Researcher: The site on this bacterial PhnB-like domain-containing protein mixes aromatic and aliphatic side chains with charged groups and exposed backbone. How does a small binder cover the oily parts without stranding polar groups away from water?

The target sequence is: MSLSTTTHLNFPGTAREALTYYQSVFGGDVQITTYGELGMPPEAPDAGKVVFARLESDNGFRVMAYDIPGRDEPFTGTAGRQNGMTTTDQPFFLSVRAESLDEATEYWDRLSDGATIVEPLAASAWSAGFGMLTDRFGVTWSIDVATS

The starting minibinder is: DEYDFFLRRAAPILVNYAGMTLKEAVELVKRLNEKPHPLAKRVLKYALEYYEENGGSIEELIRKSGDPSIPEIIREALQ

Backbone model:
Amino acid sequence: MSLSTTTHLNFPGTAREALTYYQSVFGGDVQITTYGELGMPPEAPDAGKVVFARLESDNGFRVMAYDIPGRDEPFTGTAGRQNGMTTTDQPFFLSVRAESLDEATEYWDRLSDGATIVEPLAASAWSAGFGMLTDRFGVTWSIDVATS
Amino acid sequence: DEYDFFLRRAAPILVNYAGMTLKEAVELVKRLNEKPHPLAKRVLKYALEYYEENGGSIEELIRKSGDPSIPEIIREALQ
């Protein structure tokens, strides 16, 4: 039995930068194929753009990505929290569950560089740790601590 | 496989950048065939299909390229 699922992220020319960044946060192996590697001349504006990329680790963390052809406009993300509820115009965000607050804090500190904080990472009476942010590429993440 | 989806979307981009004249198509075929990346040869099939769907003639490309390597390159890509 081998059903699996993988998120595909769309970027406006920043897929290499984004996946390299996520690799520095979560580990894993990144594979990137560009238009230039497939034969586009190196002086072409899209030669460095990503046709297909994958970040995959042995621990099961994996994402795929590409650069949307013809798009250069950054994604800003539109997630927030109000009265304890998440507000967003996106039908998804990525969730990461760590085994401890110390581990969650390590991911959080690395992922928060240039990010917009939606909910600061903190323990509470109801959770050993929860935080939410939109990273500098416009991808929204939640990080929480597993309950044992 | 997972590459097929992305290569099919890349092929129009490669063709549209190169252009649709006979000379431009010959240059594209040679560039894609010369790249060492294994997916470059694979995407050539989809590029030729897009070229033909959009008014190009693979038959003329084979017949009138002026380069004796072009017919074999195309034949191998379309297998």
């Amino acid at each position: 039995m081998s059903l699996s699922t993988t998120t595909h992220l769309n970027f406006p020319g920043t897929a290499r930068e984004a996946l390299t960044y996520y690799q520095s946060v979560f580990g894993g192996d990144v594979q990137i194929t560009t238009y230039g590697e497939l034969g586009m001349p190196p002086e072409a504006p899209d030669a460095g753009k990503v046709v297909f990329a994958r970040l995959e680790s042995d621990n099961g963390f994996r994402v795929m990505a590409y650069d949307i052809p013809g798009r250069d406009e950054p994604f800003t993300g539109t997630a927030g929290r109000q009265n304890g509820m998440t507000t967003t115009d996106q039908p998804f965000f990525l969730s990461v569950r760590a085994e401890s607050l110390d581990e969650a804090t390590e991911y959080w500190d690395r992922l928060s560089d240039g990010a917009t904080i939606v909910e600061p990472l903190a323990a509470s009476a109801w959770s050993a740790g929860f935080g939410m942010l939109t990273d500098r590429f416009g991808v929204t993440w939640s990080i929480d601590v597993a309950t044992s | 496989d997972e590459y097929d989806f992305f290569l099919r979307r890349a092929a129009p981009i490669l063709v549209n950048y190169a252009g649709m004249t006979l000379k431009e198509a010959v240059e594209l075929v040679k560039r894609l065939n010369e790249k060492p990346h294994p997916l470059a040869k694979r995407v050539l099939k989809y590029a030729l299909e897009y070229y033909e769907e959009n008014g190009g003639s693979i038959e003329e490309l084979i017949r009138k390229s002026g380069d004796p390597s072009i017919p074999e390159i195309i034949r191998e890509a379309l297998q």

Modeller: At the start, the binder's first helix lies across the target's Tyr35, Phe52 and Tyr66, while later residues meet the target's Leu38 and Gly39. All structures and effects on binding here are computed predictions, not measurements.

Researcher: What comes of changing the binder's tyrosine 3 to tryptophan and lysine 35 to leucine?

Modeller: Predicted affinity falls, so the start remains the baseline, our best design so far. There, Tyr3 rests on the target's Phe52, and Lys35 hydrogen-bonds to the backbone of target Gly36. Leucine's side chain cannot make that bond, but the new design has no reliable placement to confirm a cause.

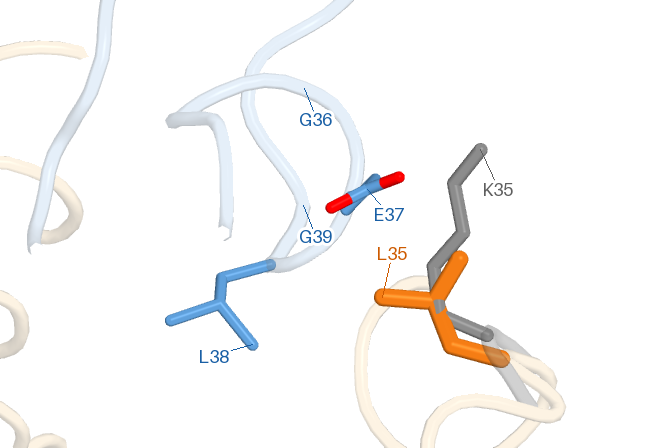
Lysine 35 to leucine, with the old side chain gray, the new one orange and target residues Gly36 through Gly39 blue. In every panel, a dashed line is a polar contact in that particular model; the text goes by what most predictions agree on, which may be fewer bonds.

Researcher: And isoleucine 13 to valine with leucine 14 to phenylalanine?

Modeller: Predicted affinity rises sharply, and this becomes the baseline. Val13 keeps the target's Tyr35 and Pro69 and adds its Asp46. Phe14 keeps the target's Tyr35 and Met40 and also reaches its Leu38 and Gly39, although binder Lys35 loses its backbone bond. The broad ring plausibly covers this hydrophobic patch more fully, but the two changes share the credit.

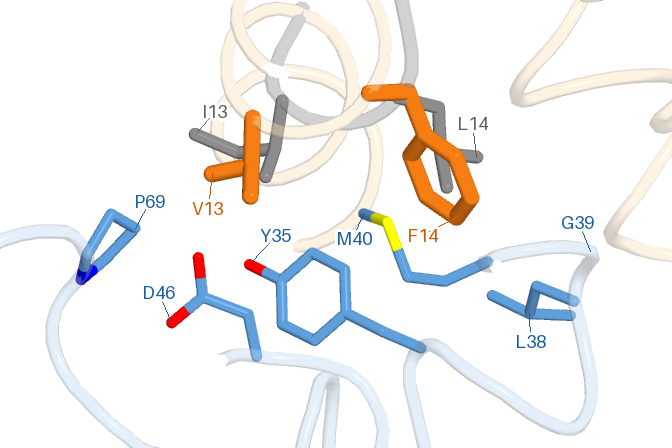
Leucine 14 to phenylalanine and isoleucine 13 to valine, near target Tyr35, Leu38, Met40 and Pro69.

Researcher: What about phenylalanine 5 to valine, arginine 9 to methionine, phenylalanine 14 to isoleucine and leucine 32 to phenylalanine?

Modeller: That set is predicted to be strongly deleterious. Binder positions 5, 6 and 9 all lose the target's Tyr66, and Ile14 misses its Gly39. Phe32 settles against target Leu38 and Gly39, which apparently cannot make up for uncovering the tyrosine ring.

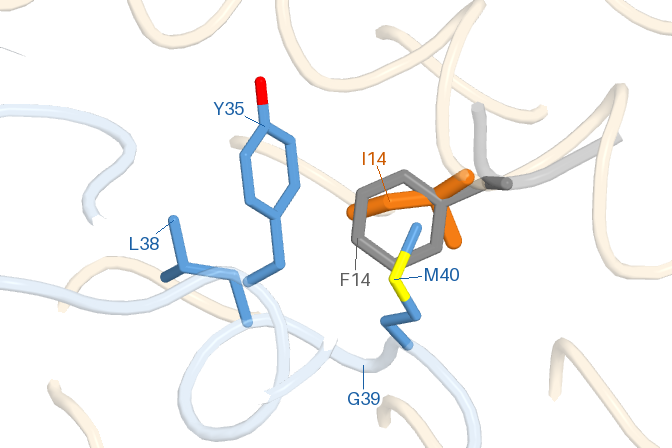
Phenylalanine 14 to isoleucine, beside target Tyr35, Leu38, Gly39 and Met40.

Researcher: Suppose we change tyrosine 3 to leucine, phenylalanine 5 to tyrosine, phenylalanine 6 to tyrosine and tyrosine 17 to leucine?

Modeller: Predicted affinity falls steeply. In the baseline, these four rings cover target residues including Phe52, Tyr66 and Pro41. Losing two flat faces may weaken that packing, but the binder's position becomes too uncertain to say.

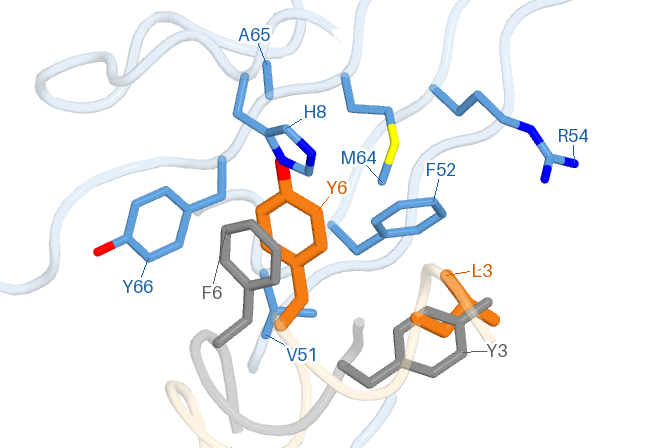
Phenylalanine 6 to tyrosine and tyrosine 3 to leucine, near target His8, Phe52 and Tyr66.

Researcher: How about tyrosine 17 to isoleucine with lysine 35 to tyrosine?

Modeller: The pair is predicted to be highly deleterious. Tyr17 ordinarily lies along the target's Met40, Pro41, Ala44 and Pro45, and Lys35 against its Leu38 and Gly39. Aromatic rings stack well on proline, which branched isoleucine may imitate poorly, though no dependable complex emerges.

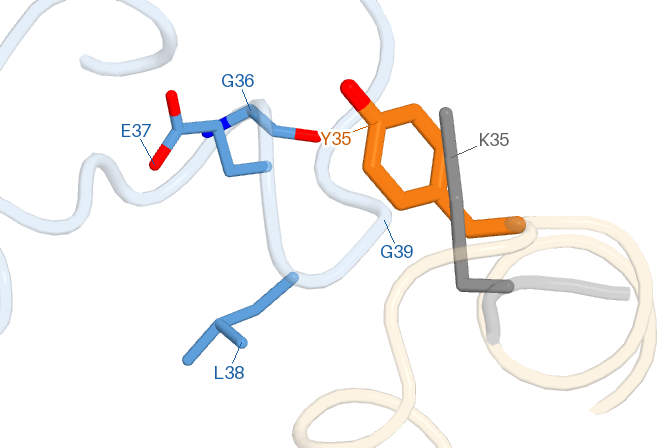
Lysine 35 to tyrosine, beside target Gly36 through Gly39.

Researcher: And phenylalanine 14 to alanine with valine 43 to leucine?

Modeller: Predicted affinity falls a long way. Alanine removes the ring spanning the target's Tyr35, Leu38 and Met40, whereas binder Val43 only grazes that leucine in the baseline. An unfilled space is a reasonable guess, but the new contacts are unresolved.

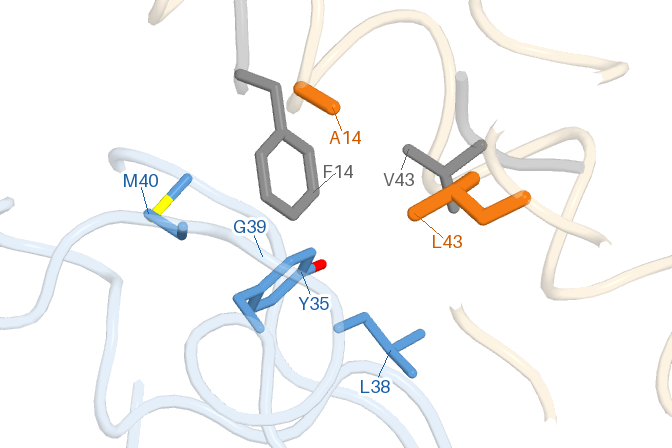
Phenylalanine 14 to alanine and valine 43 to leucine, near target Tyr35, Leu38 and Met40.

Researcher: What follows from tyrosine 17 to phenylalanine, arginine 31 to tyrosine, leucine 32 to tyrosine and alanine 40 to leucine?

Modeller: A large fall in predicted affinity, with no trustworthy placement. Baseline Arg31 meets the target's Gly39 and Pro41, while binder Leu32 and Ala40 skim target Leu38. Position 17 keeps a ring, but the other replacements might crowd this edge.

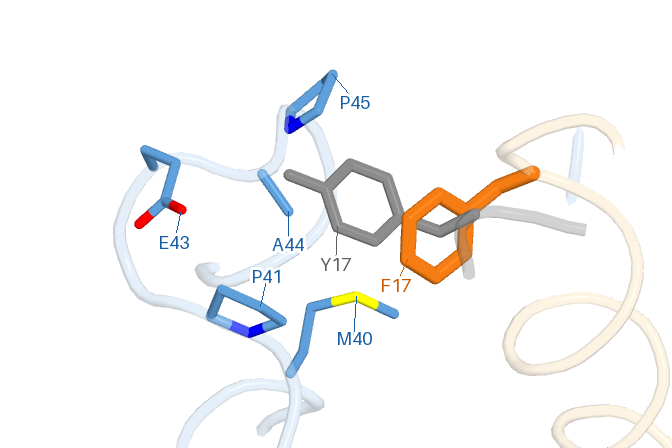
Tyrosine 17 to phenylalanine, overlaid on the earlier pose near target Met40, Pro41 and Pro45.

Researcher: Consider arginine 9 to glutamine, valine 13 to isoleucine, phenylalanine 14 to asparagine and histidine 37 to asparagine.

Modeller: Together they are predicted to be severely deleterious. Asn14 offers a polar amide to the hydrophobic patch around target Met40, and the binder gives up the histidine touching target Thr33 and Leu38. Burying an unpaired amide could be costly, although the bound arrangement is unclear.

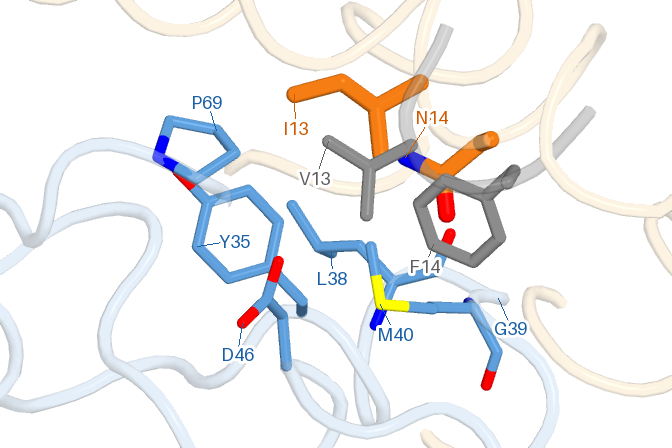
Phenylalanine 14 to asparagine and valine 13 to isoleucine, near target Tyr35, Met40 and Pro69.

Researcher: What of arginine 9 to tyrosine, tyrosine 17 to phenylalanine, arginine 31 to aspartate and alanine 40 to lysine?

Modeller: Predicted affinity falls heavily, and the binder cannot be placed reliably. Aspartate may be too short to replace arginine against the target's Gly39 and Pro41, and lysine brings charge near its Leu38. The effect of Phe17 again cannot be separated.

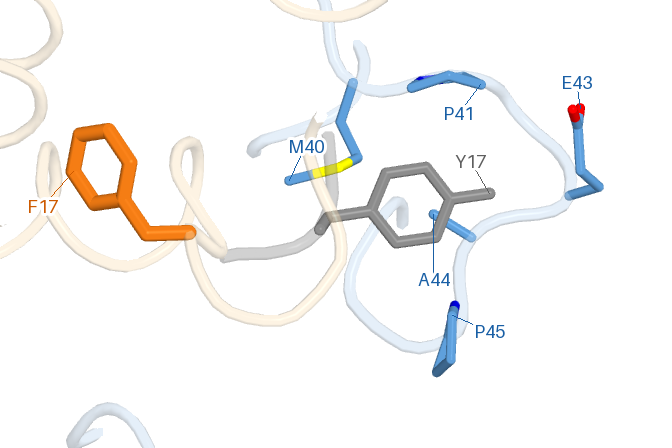
Tyrosine 17 to phenylalanine, superimposed on the earlier pose beside target Pro41, Ala44 and Pro45.

Researcher: And phenylalanine 6 to tyrosine with leucine 32 to isoleucine?

Modeller: This is predicted to be beneficial and becomes the baseline. Tyr6 retains packing with the target's His8, Val51, Phe52 and Tyr66, adds its Met64, and hydrogen-bonds to that histidine. Binder His37 also gains a bond to target Thr33, while Ile32 stays marginal. A hydroxyl finding a polar partner is an attractive explanation, though unproven. The earlier design containing Tyr6 carries three other changes, which may mask any benefit.

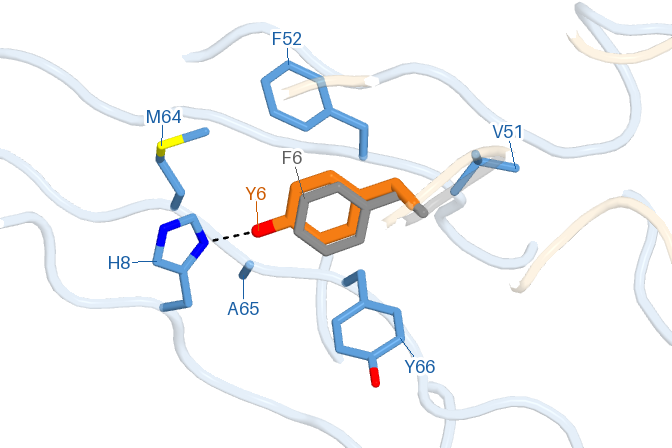
Phenylalanine 6 to tyrosine, among target His8, Phe52, Met64 and Tyr66.

Researcher: How does alanine 10 to lysine with phenylalanine 14 to valine fare?

Modeller: Predicted affinity falls sharply. Ala10 tucks against the target's Tyr35 and Val51, where a long charged chain probably fits badly, and valine lacks the reach of Phe14. Both ideas rest on the baseline, since this design yields no convincing complex.

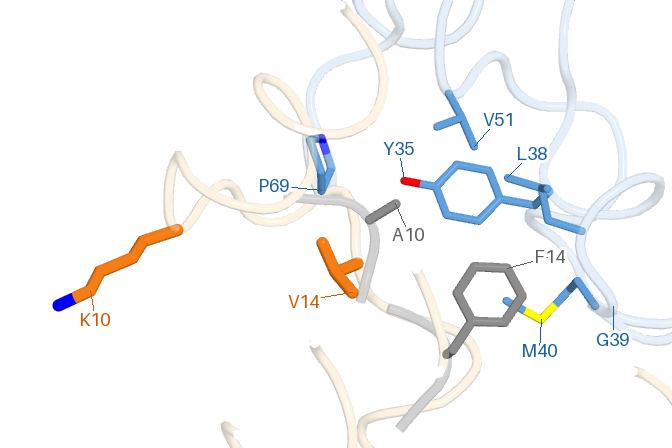
Phenylalanine 14 to valine and alanine 10 to lysine, overlaid on the earlier pose near target Tyr35, Met40 and Val51.

Researcher: What about methionine 20 to glycine and isoleucine 58 to leucine?

Modeller: They are predicted to be neutral and are not kept. Neither position steadily touches the target, before or after. Binder Arg31 gains a backbone hydrogen bond to target Gly39, without evident benefit.

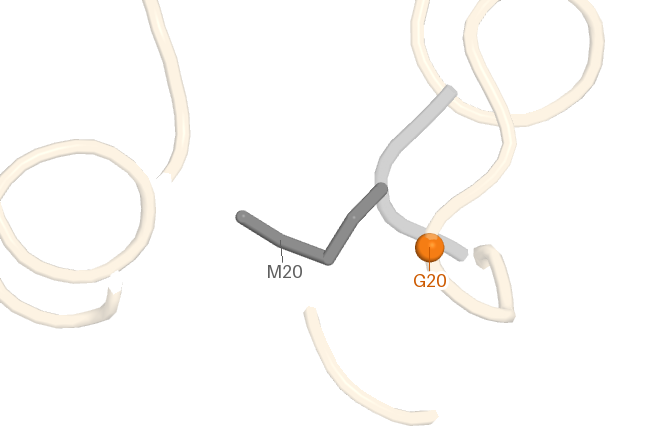
Methionine 20 to glycine, with no target residue close enough to draw.

Researcher: Take glutamate 2 to proline, arginine 9 to asparagine, lysine 35 to serine and lysine 41 to arginine.

Modeller: Predicted affinity rises, and all four enter the baseline. Pro2 gives up a salt bridge to the target's Arg54 but still touches its Met64. Asn9 leaves target Tyr66, and binder Arg41 makes no lasting contact. Meanwhile, Ser35 hydrogen-bonds to the backbone of target Glu37, and binder Arg31 to that of target Gly39. Satisfying those backbone groups may outweigh the losses, though no single change can claim the gain.

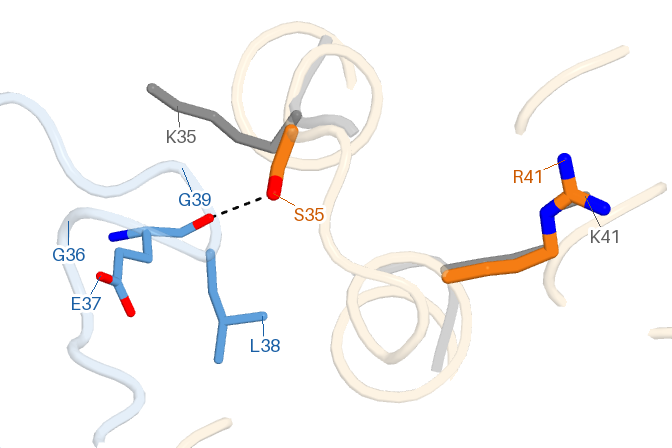
Lysine 35 to serine and lysine 41 to arginine, with target Gly36 through Gly39.

Researcher: On this baseline, what do methionine 20 to glycine and isoleucine 58 to leucine do?

Modeller: Predicted affinity is again essentially unchanged, so the baseline stands. Both remain off the interface. Binder Arg31 adds packing against target Gly39, while binder Tyr17 loses target Pro45.

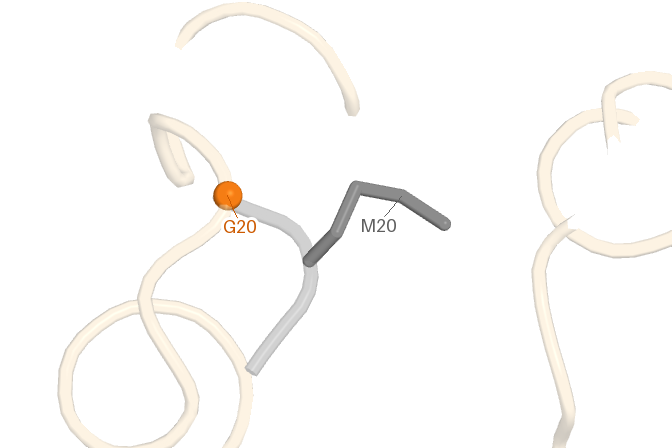
Methionine 20 to glycine, with no target residue within drawing range.

Researcher: And asparagine 16 to lysine with threonine 21 to serine?

Modeller: The pair is predicted to be neutral and is left behind. Neither position engages the target. Some packing shifts elsewhere, and binder Glu27 approaches the like-charged target Glu43, with no apparent net cost.

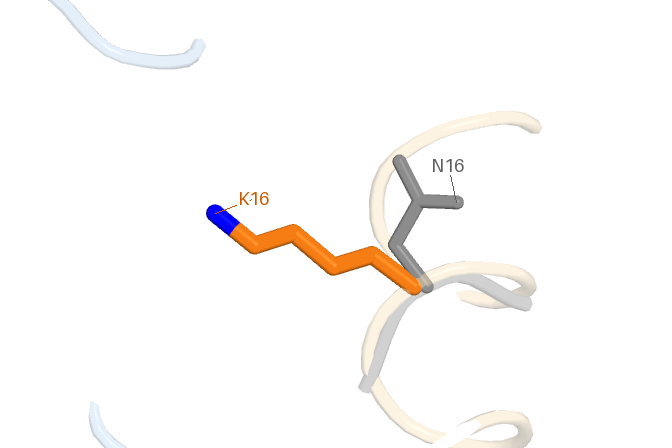
Asparagine 16 to lysine, with no target residue near enough to show.

Researcher: What happens with alanine 10 to leucine and arginine 31 to phenylalanine?

Modeller: Predicted affinity falls greatly, leaving the binding geometry undetermined. Leucine may overfill alanine's space against the target's Tyr35 and Val51, and a phenyl ring cannot supply arginine's hydrogen bond to target Gly39.

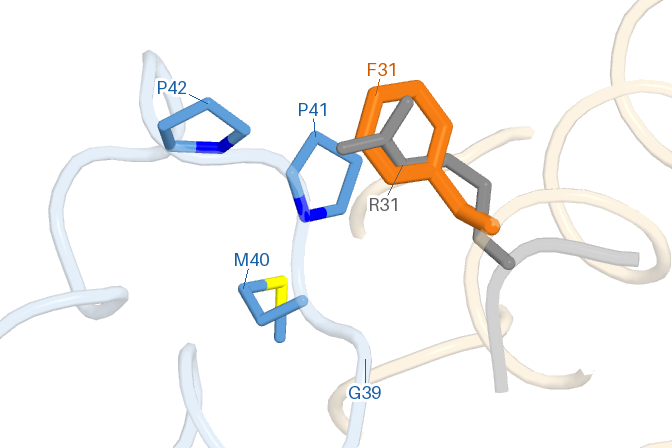
Arginine 31 to phenylalanine, beside target Gly39 through Pro42.

Researcher: And tyrosine 3 to histidine, phenylalanine 5 to alanine, alanine 10 to leucine and tyrosine 17 to glutamate?

Modeller: These are predicted to be strongly deleterious. His3 only brushes target Phe52, Ala5 loses target Tyr66, and Glu17 leaves the target's proline-rich loop. Leu10, despite its size, hardly meets target Tyr35 and Val51, and binder Tyr6 loses its bond to target His8. The first helix seems to sit less snugly throughout.

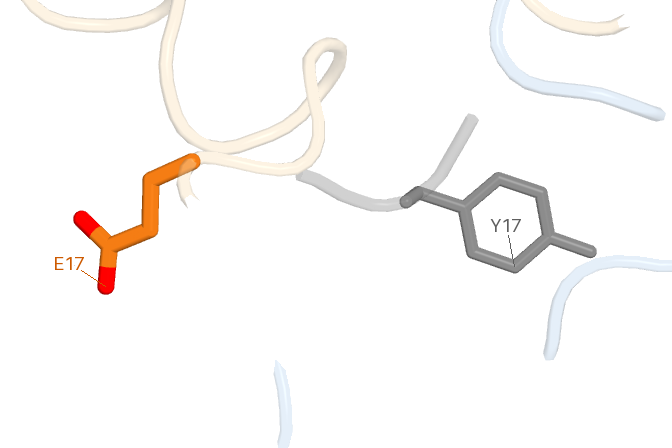
Tyrosine 17 to glutamate, with the old binder overlaid on the new pose and no target residue close enough to draw.

Researcher: How about lysine 30 to arginine with isoleucine 58 to leucine?

Modeller: Predicted affinity holds about level, and the baseline stays. Both changes preserve side-chain character at positions without steady target contacts.

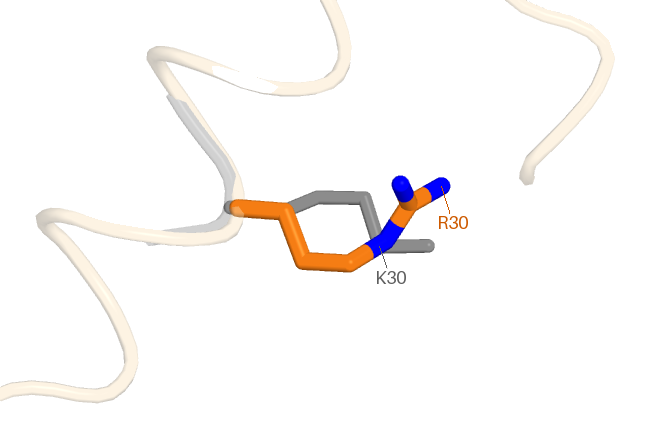
Lysine 30 to arginine, with no target residue near enough to appear.

Researcher: And isoleucine 70 to methionine with glutamate 76 to arginine?

Modeller: Here predicted affinity falls. Both lie in the binder's fifth helix, off the interface. Binder Tyr17 loses target Pro45, but that also happens in neutral designs, so the contacts do not explain this result.

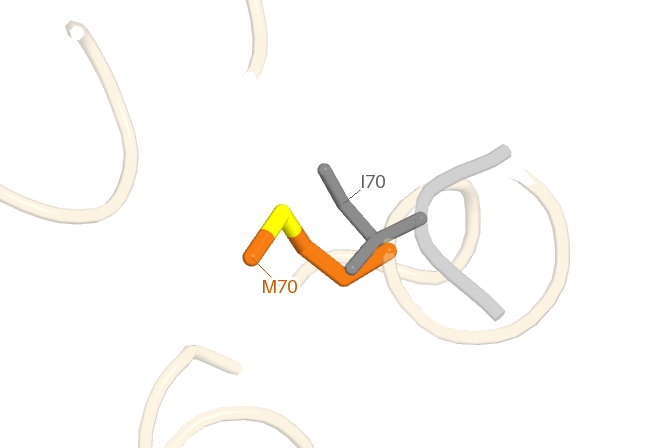
Isoleucine 70 to methionine, with no target residue within drawing range.

Researcher: Which design is best overall?

Modeller: The one carrying Pro2, Tyr6, Asn9, Val13, Phe14, Ile32, Ser35 and Arg41. Its predicted affinity is far above that of the start, and its interface is modelled with confidence.

Its sequence is: DPYDFYLRNAAPVFVNYAGMTLKEAVELVKRINESPHPLARRVLKYALEYYEENGGSIEELIRKSGDPSIPEIIREALQ

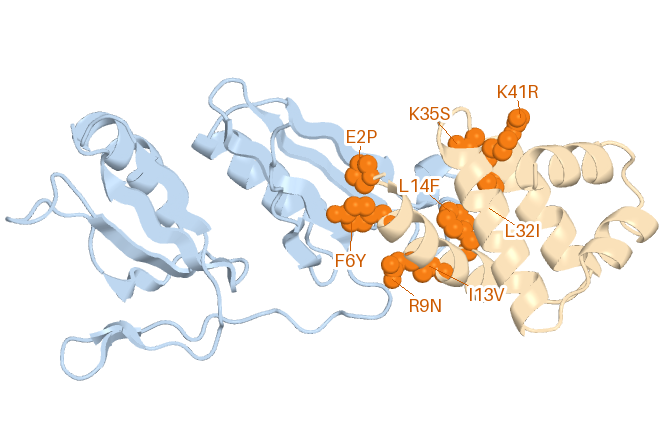
The whole final complex, with the target pale blue, the binder pale orange and side chains differing from the start as orange spheres.

Researcher: So what does this target want from a binder?

Modeller: The predictions favor a first helix with an aromatic face. Tyr3 and Phe5 cover the target's Phe52 and Tyr66, Tyr6 combines packing with a bond to target His8, Phe14 spans target Tyr35, Leu38 and Met40, and Tyr17 lies on the target's loop prolines. Between the rings, they favor compact Ala10 and Val13. Alongside, the binder's Arg31, Ser35 and His37 supply hydrogen bonds to the target's backbone and its Thr33, while binder Leu39 and Val43 add hydrophobic packing.

Designs that enlarge position 10, strip the ring from 14 or 17, or replace Arg31 all have much lower predicted affinity. Those changes always come with others, so each warning is an inference, but the predictions favor leaving position 10 small, keeping the rings and giving the target's exposed backbone polar partners.